# Substitutions in a minibinder against an LGFP repeat-containing protein

The target is an LGFP repeat-containing protein from Actinomycetes, or possibly one domain of it.

Target sequence: GYGVPTTNELATPDRVGRYNHFSGGASIYWTPTTGAHAVQGRIRDLWAQLGWETGSLGYPTSDEKATADGEGRQNTFSNGAVVWAPAGGAHAVVGSIYKRYAELGGVASKLGYPTSNEVAATGGRASTFQHGKITWNATTGKTTVTYK

Starting minibinder sequence: MSLEELVEKVKKEIEDFLKELDPEVEIVVTPYEYDENSLALLIQLTILSKEGELERIEYNYPFPKNATEEQLRAIAEDGKREIRKAVEKYRQ

Here is the predicted structure of the unmutated complex.
Amino acid sequence: GYGVPTTNELATPDRVGRYNHFSGGASIYWTPTTGAHAVQGRIRDLWAQLGWETGSLGYPTSDEKATADGEGRQNTFSNGAVVWAPAGGAHAVVGSIYKRYAELGGVASKLGYPTSNEVAATGGRASTFQHGKITWNATTGKTTVTYK
Amino acid sequence: MSLEELVEKVKKEIEDFLKELDPEVEIVVTPYEYDENSLALLIQLTILSKEGELERIEYNYPFPKNATEEQLRAIAEDGKREIRKAVEKYRQ
């Protein structure tokens, strides 16, 4: 369980959805299109740091679940995912880089777990993974995957 | 010509470019449906570097299903530039 609510149900700042925070460290967010989903633990901490629903990730679109290898945890969001690994912690993958990562199979892909949040790179953005990296070129829309 | 025909022509152009540049580098160029409104051209390189290591690089070029010939030409030229850079980096 999540403990007891520490807030009444509130409108989100963007007025699209509703949310509650709970004493166990979880938050439940709801919109008409996403449904209700809980975000907790290290994933919630990173999502909050990145601006909650108004940040780059948007609203949660799944509950927390095990990664394909059973070793980590993840939540999906409107514009990406946060993936937590026991050794490396939680990292966000967003936007076009996330779309490519998901298409490749996410954690189950040859890239493995993300090892960075998305960062600025020459001409676009980059994310690093256990076994490679993905860059995105803002001019062309191209993603480039390099495997280690 | 149809979009399908143009995409196949661009695929062959990129493949032929690499074969002339360095026939020992493997290339696969794959058109595919990217999402409801888009196609993409995936260029996959496998390069045996001068240090004897296998380097694998993918370039993914999404484009709208109503893309113009000019847009597809731009993809072909960018793809050839990227291929040349990769070959020069790992095979020189």

All structures and binding effects described here were computed, so however believable they look, they are predictions and not measurements.

## 1. Mutant p.Tyr34Gln/p.Leu42Val/p.Glu82Phe

Predicted affinity was far lower than for the starting design, which remained the baseline. In that design, Tyr34 on the binder's first strand lay against target Lys99, Leu42 on the second strand grazed target Arg100, and Glu82 on the second helix packed and formed a salt bridge with target Lys142. The mutant could not be placed reliably on the target. Losing an aromatic ring or a charge pair could have contributed, but the three substitutions could not be judged separately.

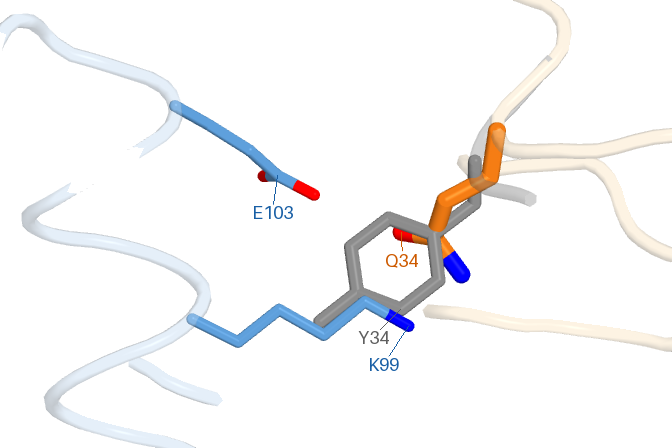
The p.Tyr34Gln substitution near target Lys99 and Glu103, with the old side chain in gray, the new one in orange and target residues in blue. Each close-up shows one of several predicted models, with close polar atoms joined by dashes; the text counts only contacts that most of the models share.

## 2. Mutant p.Tyr34Leu

This substitution was predicted to be severely damaging, and the baseline stood. The contact between binder Tyr34 and Lys99, on a target helix, gave way to a complex with no dependable arrangement. Leucine is hydrophobic but shorter and branched, so the result suggested that this site needs the reach or flat face of a ring.

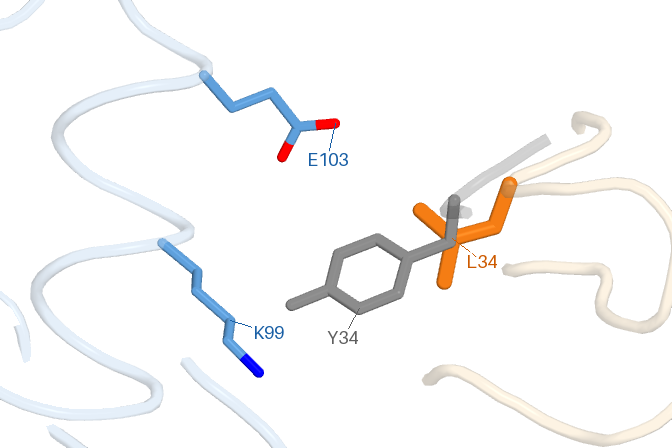
The p.Tyr34Leu substitution beside target Lys99 and Glu103.

## 3. Mutant p.Ser38His

The mutant was much less likely to bind, by the model, and was discarded. Ser38, on the binder's second strand, had no consistent contact with the target, yet histidine there left the binding mode unresolved. The contacts did not explain this, though a bulky ring might have disturbed the binder's local structure.

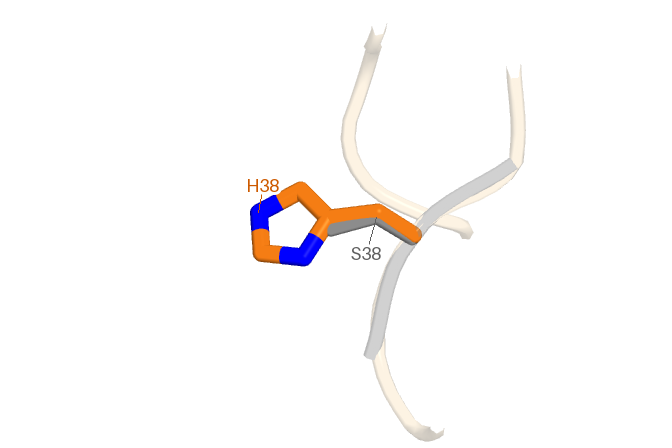
The p.Ser38His substitution overlaid on the earlier pose, with no target residue near enough to draw.

## 4. Mutant p.Gln44Glu

Predicted affinity was higher, and this mutant became the baseline. Position 44, also on the binder's second strand, had no lasting contact with the target as either glutamine or glutamate. The added negative charge may have complemented a target surface bearing Lys99, Arg100 and Lys142 from a distance, but no direct interaction accounted for the gain.

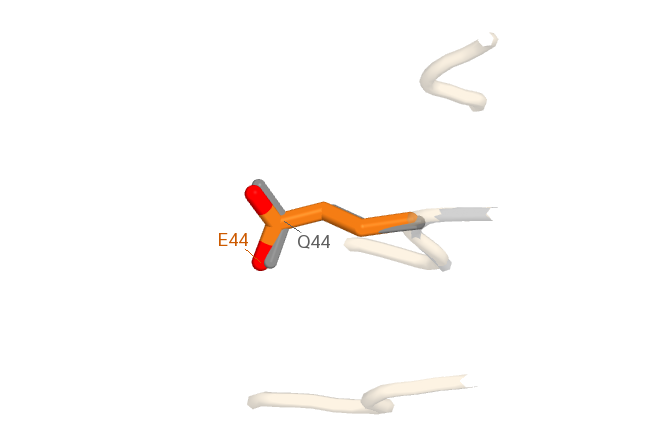
The p.Gln44Glu substitution, with no target residue within drawing range.

## 5. Mutant p.Val7Ile/p.Ser38Thr/p.Gly79Ala

This combination outperformed the baseline in silico by a wide margin and replaced it, with Glu44 retained. The substitutions lay in the binder's first helix, second strand and second helix, respectively, and none of these positions steadily touched the target before or after. Elsewhere, binder Ile57 gained packing against target Thr146, while binder Tyr59 lost its packing against target Lys142.

The effect was therefore probably indirect. Isoleucine can fill more space than valine, threonine suits strands while being much smaller than histidine, and alanine favors a helix more than glycine does. Any of these might have steadied the fold, but none was tested alone.

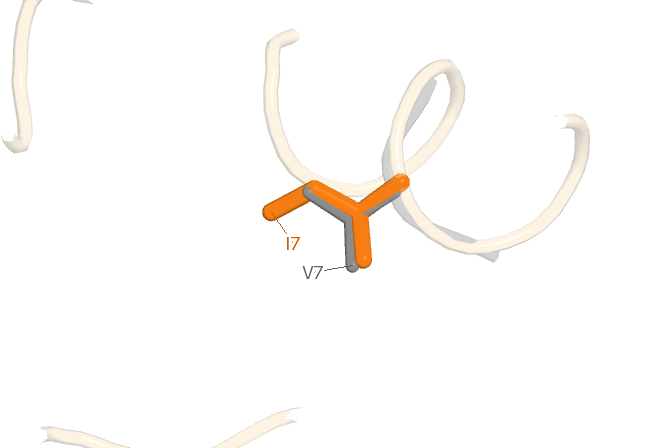
The p.Val7Ile substitution, with no target residue close enough to show.

## 6. Mutant p.Glu58His

Histidine was predicted to impair binding greatly and was not adopted. Glu58, on the binder's third strand, had formed a salt bridge with target Arg100, and had both packed against and hydrogen-bonded to target Tyr147. Its backbone also paired with that of target Val145, as neighboring strands do in a sheet. The mutant had no trustworthy bound structure, plausibly because histidine cannot supply the negative charge that complements arginine.

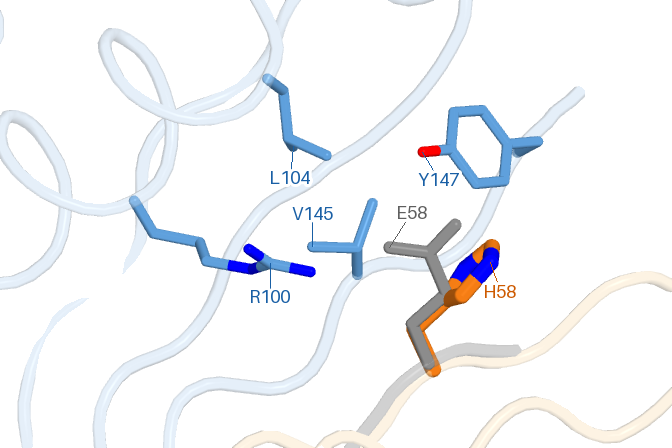
The p.Glu58His substitution superimposed on the earlier pose, near target Arg100, Leu104, Val145 and Tyr147.

## 7. Mutant p.Glu58Phe

Predicted affinity fell sharply, leaving the baseline unchanged. A phenyl ring might in principle pack against target Tyr147, but it can make neither the salt bridge to target Arg100 nor the side-chain hydrogen bond of binder Glu58. The model found no convincing placement, which suggested that aromatic bulk could not replace those polar interactions.

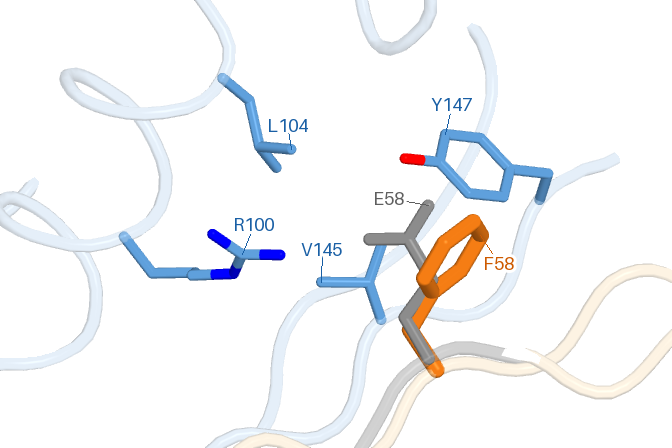
The p.Glu58Phe substitution laid onto the earlier pose, among target Arg100, Leu104, Val145 and Tyr147.

## 8. Mutant p.Tyr32His

The substitution was predicted to be tolerated, with essentially no change, so the baseline kept its tyrosine. Tyr32, on the binder's first strand, had packed against and hydrogen-bonded to target Glu103, whereas histidine only brushed that residue. Binder Tyr34 lost the packing it had by then acquired against Glu103, and binder Asp35 lost its salt bridge to target Lys99, but a backbone hydrogen bond appeared between Tyr34 and Lys99. This edge of the interface seemed able to rearrange at little net cost.

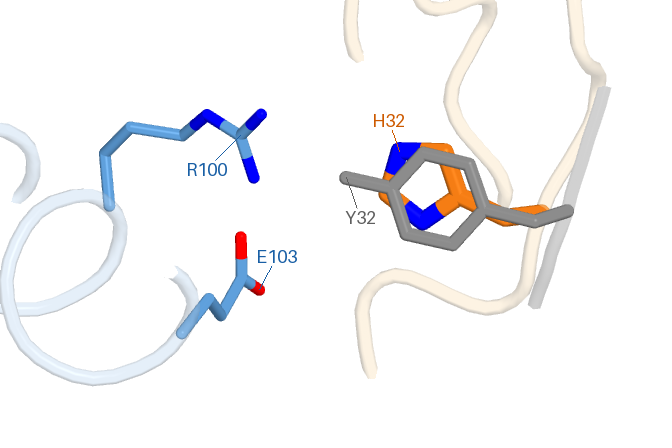
The p.Tyr32His substitution next to target Arg100 and Glu103.

## 9. Mutant p.Glu58Arg

This mutant underperformed heavily in silico and was set aside. Arginine reversed the charge of the binder residue that had paired with target Arg100, and the modelled complex became unreliable. Repulsion may have added to the damage, but histidine and phenylalanine had also fared very poorly, so loss of the carboxylate was the simpler common explanation.

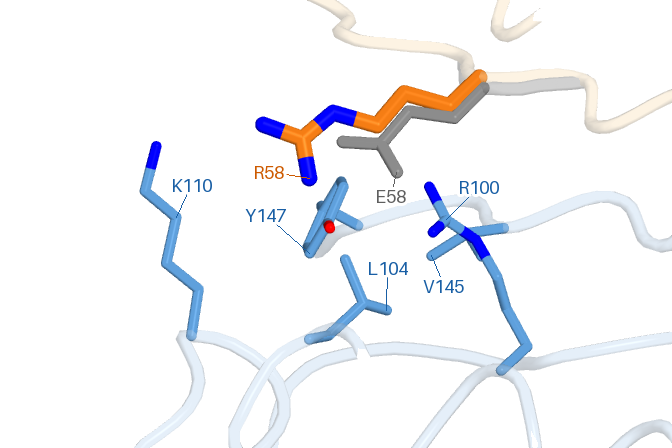
The p.Glu58Arg substitution placed on the earlier pose, with target Arg100, Leu104, Lys110, Val145 and Tyr147.

## 10. Mutant p.Tyr34Gln/p.Leu42Tyr/p.Tyr61Lys

Together these substitutions were predicted to be highly damaging, and none was kept. In the baseline, binder Tyr34 rested on target Lys99 and Glu103, binder Leu42 made slight contact with target Arg100, and Tyr61 on the binder's third strand lay against target Lys142. The mutant's position on the target was uncertain. Removing Tyr34 had already been costly on its own, and Lys61 could have brought a positive charge up to Lys142, but the contributions remained entangled.

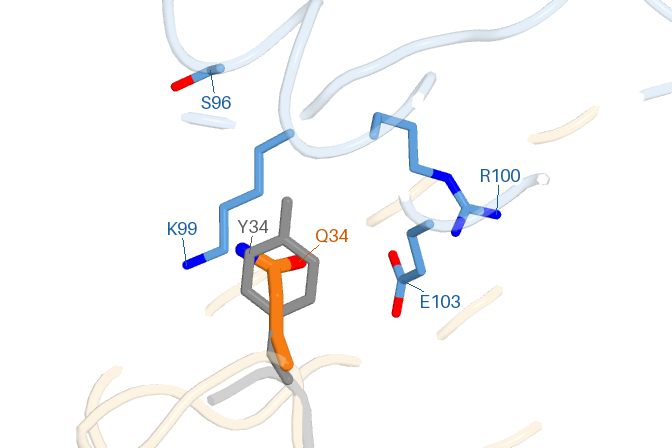
The p.Tyr34Gln substitution overlaid on the earlier pose, near target Ser96, Lys99, Arg100 and Glu103.

## 11. Mutant p.Asn60Leu

Leucine was predicted to improve binding and joined the earlier accepted substitutions in a new baseline. Like asparagine, it packed against target Arg100 from the binder's third strand and kept the backbone hydrogen bond to target Thr143. Since the partners were unchanged, the gain may have reflected a better fit. Arginine has a hydrocarbon stretch below its charged tip, which a nonpolar leucine could cover more favorably than a polar amide.

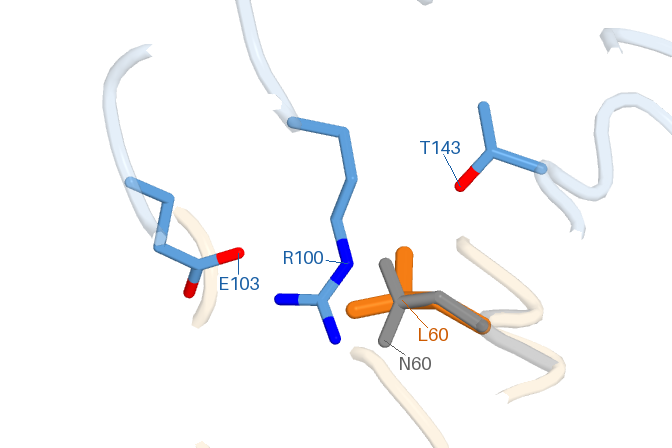
The p.Asn60Leu substitution with target Arg100, Glu103 and Thr143.

## 12. Mutant p.Leu42Tyr/p.Glu58Leu/p.Glu82Asp

By the model, this mutant was far less likely to bind, so the baseline was retained. Tyrosine added bulk where binder Leu42 had skimmed target Arg100, leucine removed the binder carboxylate paired with that arginine, and aspartate shortened the binder side chain reaching target Lys142. No credible complex emerged. Given the earlier results, losing Glu58 could have been enough, so little could be concluded about the other two substitutions.

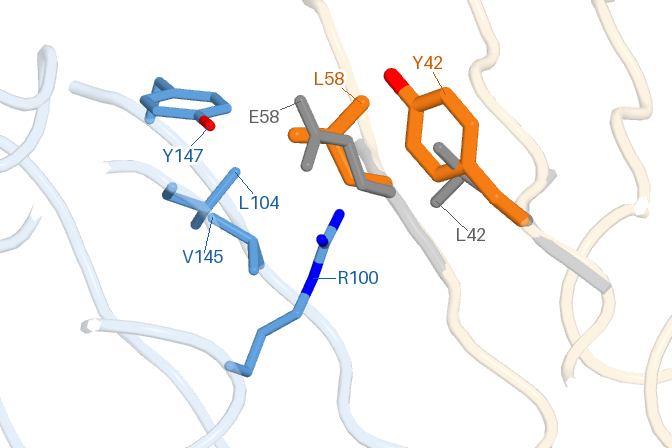
The p.Glu58Leu and p.Leu42Tyr substitutions superimposed on the earlier pose, with target Arg100, Leu104, Val145 and Tyr147.

## 13. Mutant p.Glu58Met

Predicted affinity was much lower with methionine, which was rejected. Binder Glu58 in this baseline packed against target Val145 and Tyr147 while keeping its salt bridge and hydrogen bonds. Methionine is similarly unbranched and flexible, yet it yielded no well-defined bound state. This strengthened the inference that the site needed glutamate's charge and hydrogen bonding as well as its shape.

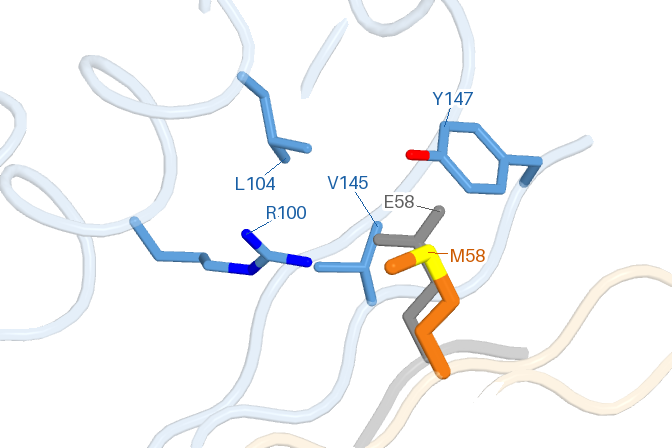
The p.Glu58Met substitution laid onto the earlier pose, beside target Arg100, Leu104, Val145 and Tyr147.

## 14. Mutant p.Tyr32Asn/p.Asp35Gln/p.Arg56Tyr

The mutant underperformed the baseline in silico and was not carried forward. On the binder's first strand, Asn32 lost the tyrosine's contacts with target Glu103, and Gln35 exchanged the salt bridge to target Lys99 for faint contact with Lys99 and Glu103. Binder Tyr34 did gain a hydrogen bond to Glu103.

On the third strand, Arg56 had sat near the like charge of Lys110 in a target loop. Tyrosine removed that juxtaposition, packed against target Tyr147 and formed a backbone hydrogen bond with it. The first-strand losses may have outweighed these apparent gains, although no substitution was isolated.

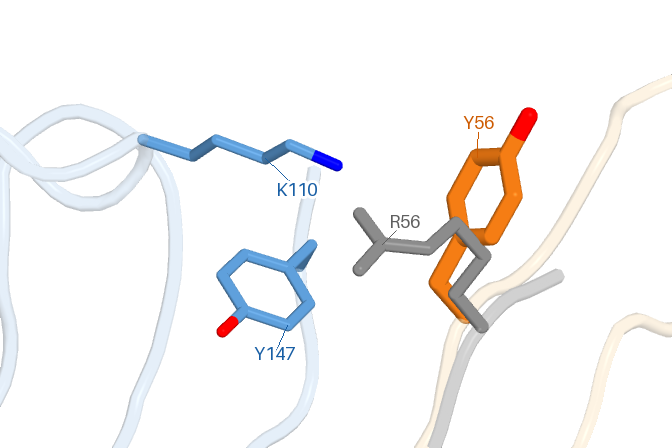
The p.Arg56Tyr substitution near target Lys110 and Tyr147.

## 15. Mutant p.Ile57Phe

Phenylalanine was predicted to impair binding, and the baseline kept isoleucine. Both residues packed against target Thr146 from the binder's third strand, so the contacts alone did not explain the decline. The compact, beta-branched isoleucine may have fitted between the paired strands better than a large ring.

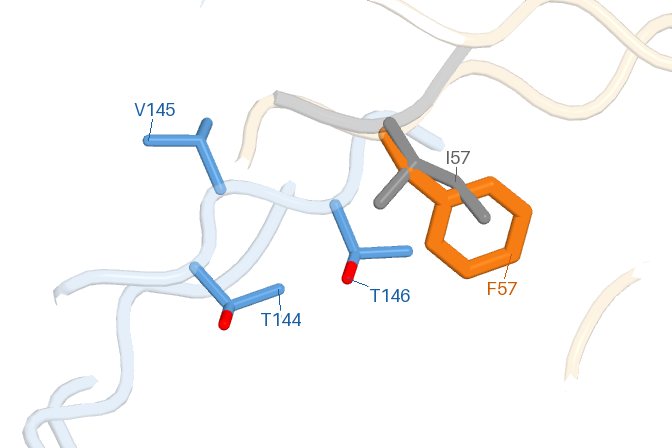
The p.Ile57Phe substitution alongside target Thr144, Val145 and Thr146.

## 16. Mutant p.Glu58Val/p.Tyr59Phe/p.Glu82Thr

Predicted affinity dropped steeply, and the baseline held. Valine and threonine removed the binder charges that had paired with target Arg100 and Lys142, while phenylalanine took the hydroxyl from binder Tyr59, which had rested on target Thr144. The model could not settle on a binding mode. Replacing Glu58 was again the likeliest cause, leaving the individual effects at positions 59 and 82 unknown.

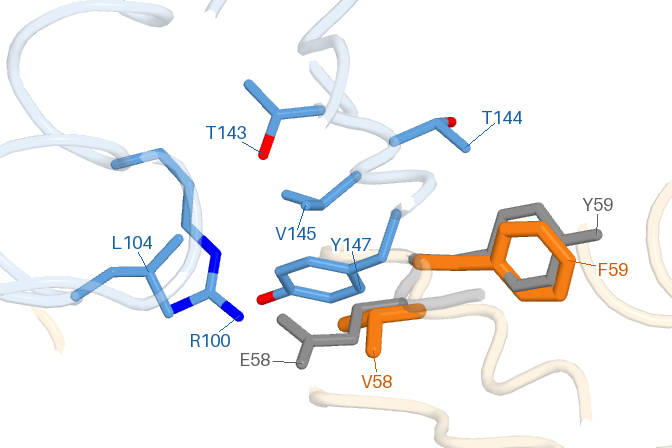
The p.Glu58Val and p.Tyr59Phe substitutions overlaid on the earlier pose, with target Arg100, Leu104, Thr143, Thr144, Val145 and Tyr147.

## The resulting design

The best design was the baseline established by mutant 11, carrying p.Val7Ile/p.Ser38Thr/p.Gln44Glu/p.Asn60Leu/p.Gly79Ala. Its predicted affinity was far higher than that of the starting design, and its interface was modelled with confidence.

Final sequence: MSLEELIEKVKKEIEDFLKELDPEVEIVVTPYEYDENTLALLIELTILSKEGELERIEYLYPFPKNATEEQLRAIAEDAKREIRKAVEKYRQ

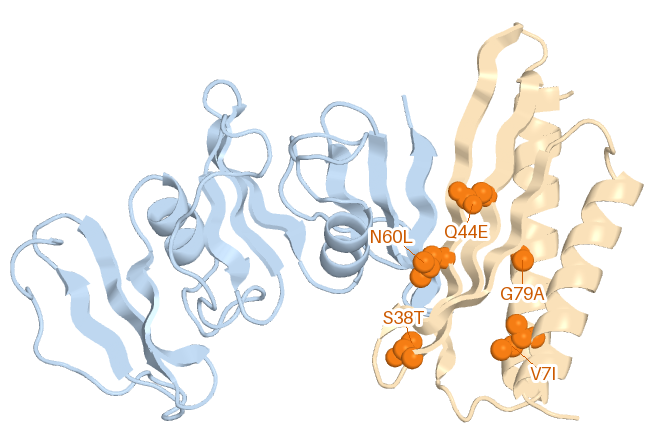
The whole final complex, with the target in pale blue, the binder in pale orange and side chains that differ from the start as orange spheres.

## What the predictions favored against this target

The predictions favored a binder strand paired with the target strand running from Gly141 to Tyr147, with backbone hydrogen bonds from binder positions 58 and 60 to target Val145 and Thr143. Glutamate at position 58, reaching target Arg100 and Tyr147, was the clearest requirement, as every replacement tested was predicted to be severely damaging. Along the same binder strand, leucine was preferred to asparagine at 60 and isoleucine to phenylalanine at 57. Binder Tyr59, Tyr61 and Pro62 covered target Thr144, Lys142 and Gly141, respectively, though their individual importance was not established.

Against the target helix, the predictions favored tyrosine at binder position 34, lying on Lys99 and Glu103, while position 32 accepted either tyrosine or histidine. Acidic binder residues met the target's lysines, with Asp35 at Lys99 and both Asp78 and Glu82 at Lys142, although none was changed alone. Away from direct contact, Glu44 and the combination of Ile7, Thr38 and Ala79 were predicted to be advantageous. The changes to avoid, by the model, were giving up the glutamate at 58 or the ring at 34, and introducing bulky rings at 38 or 57.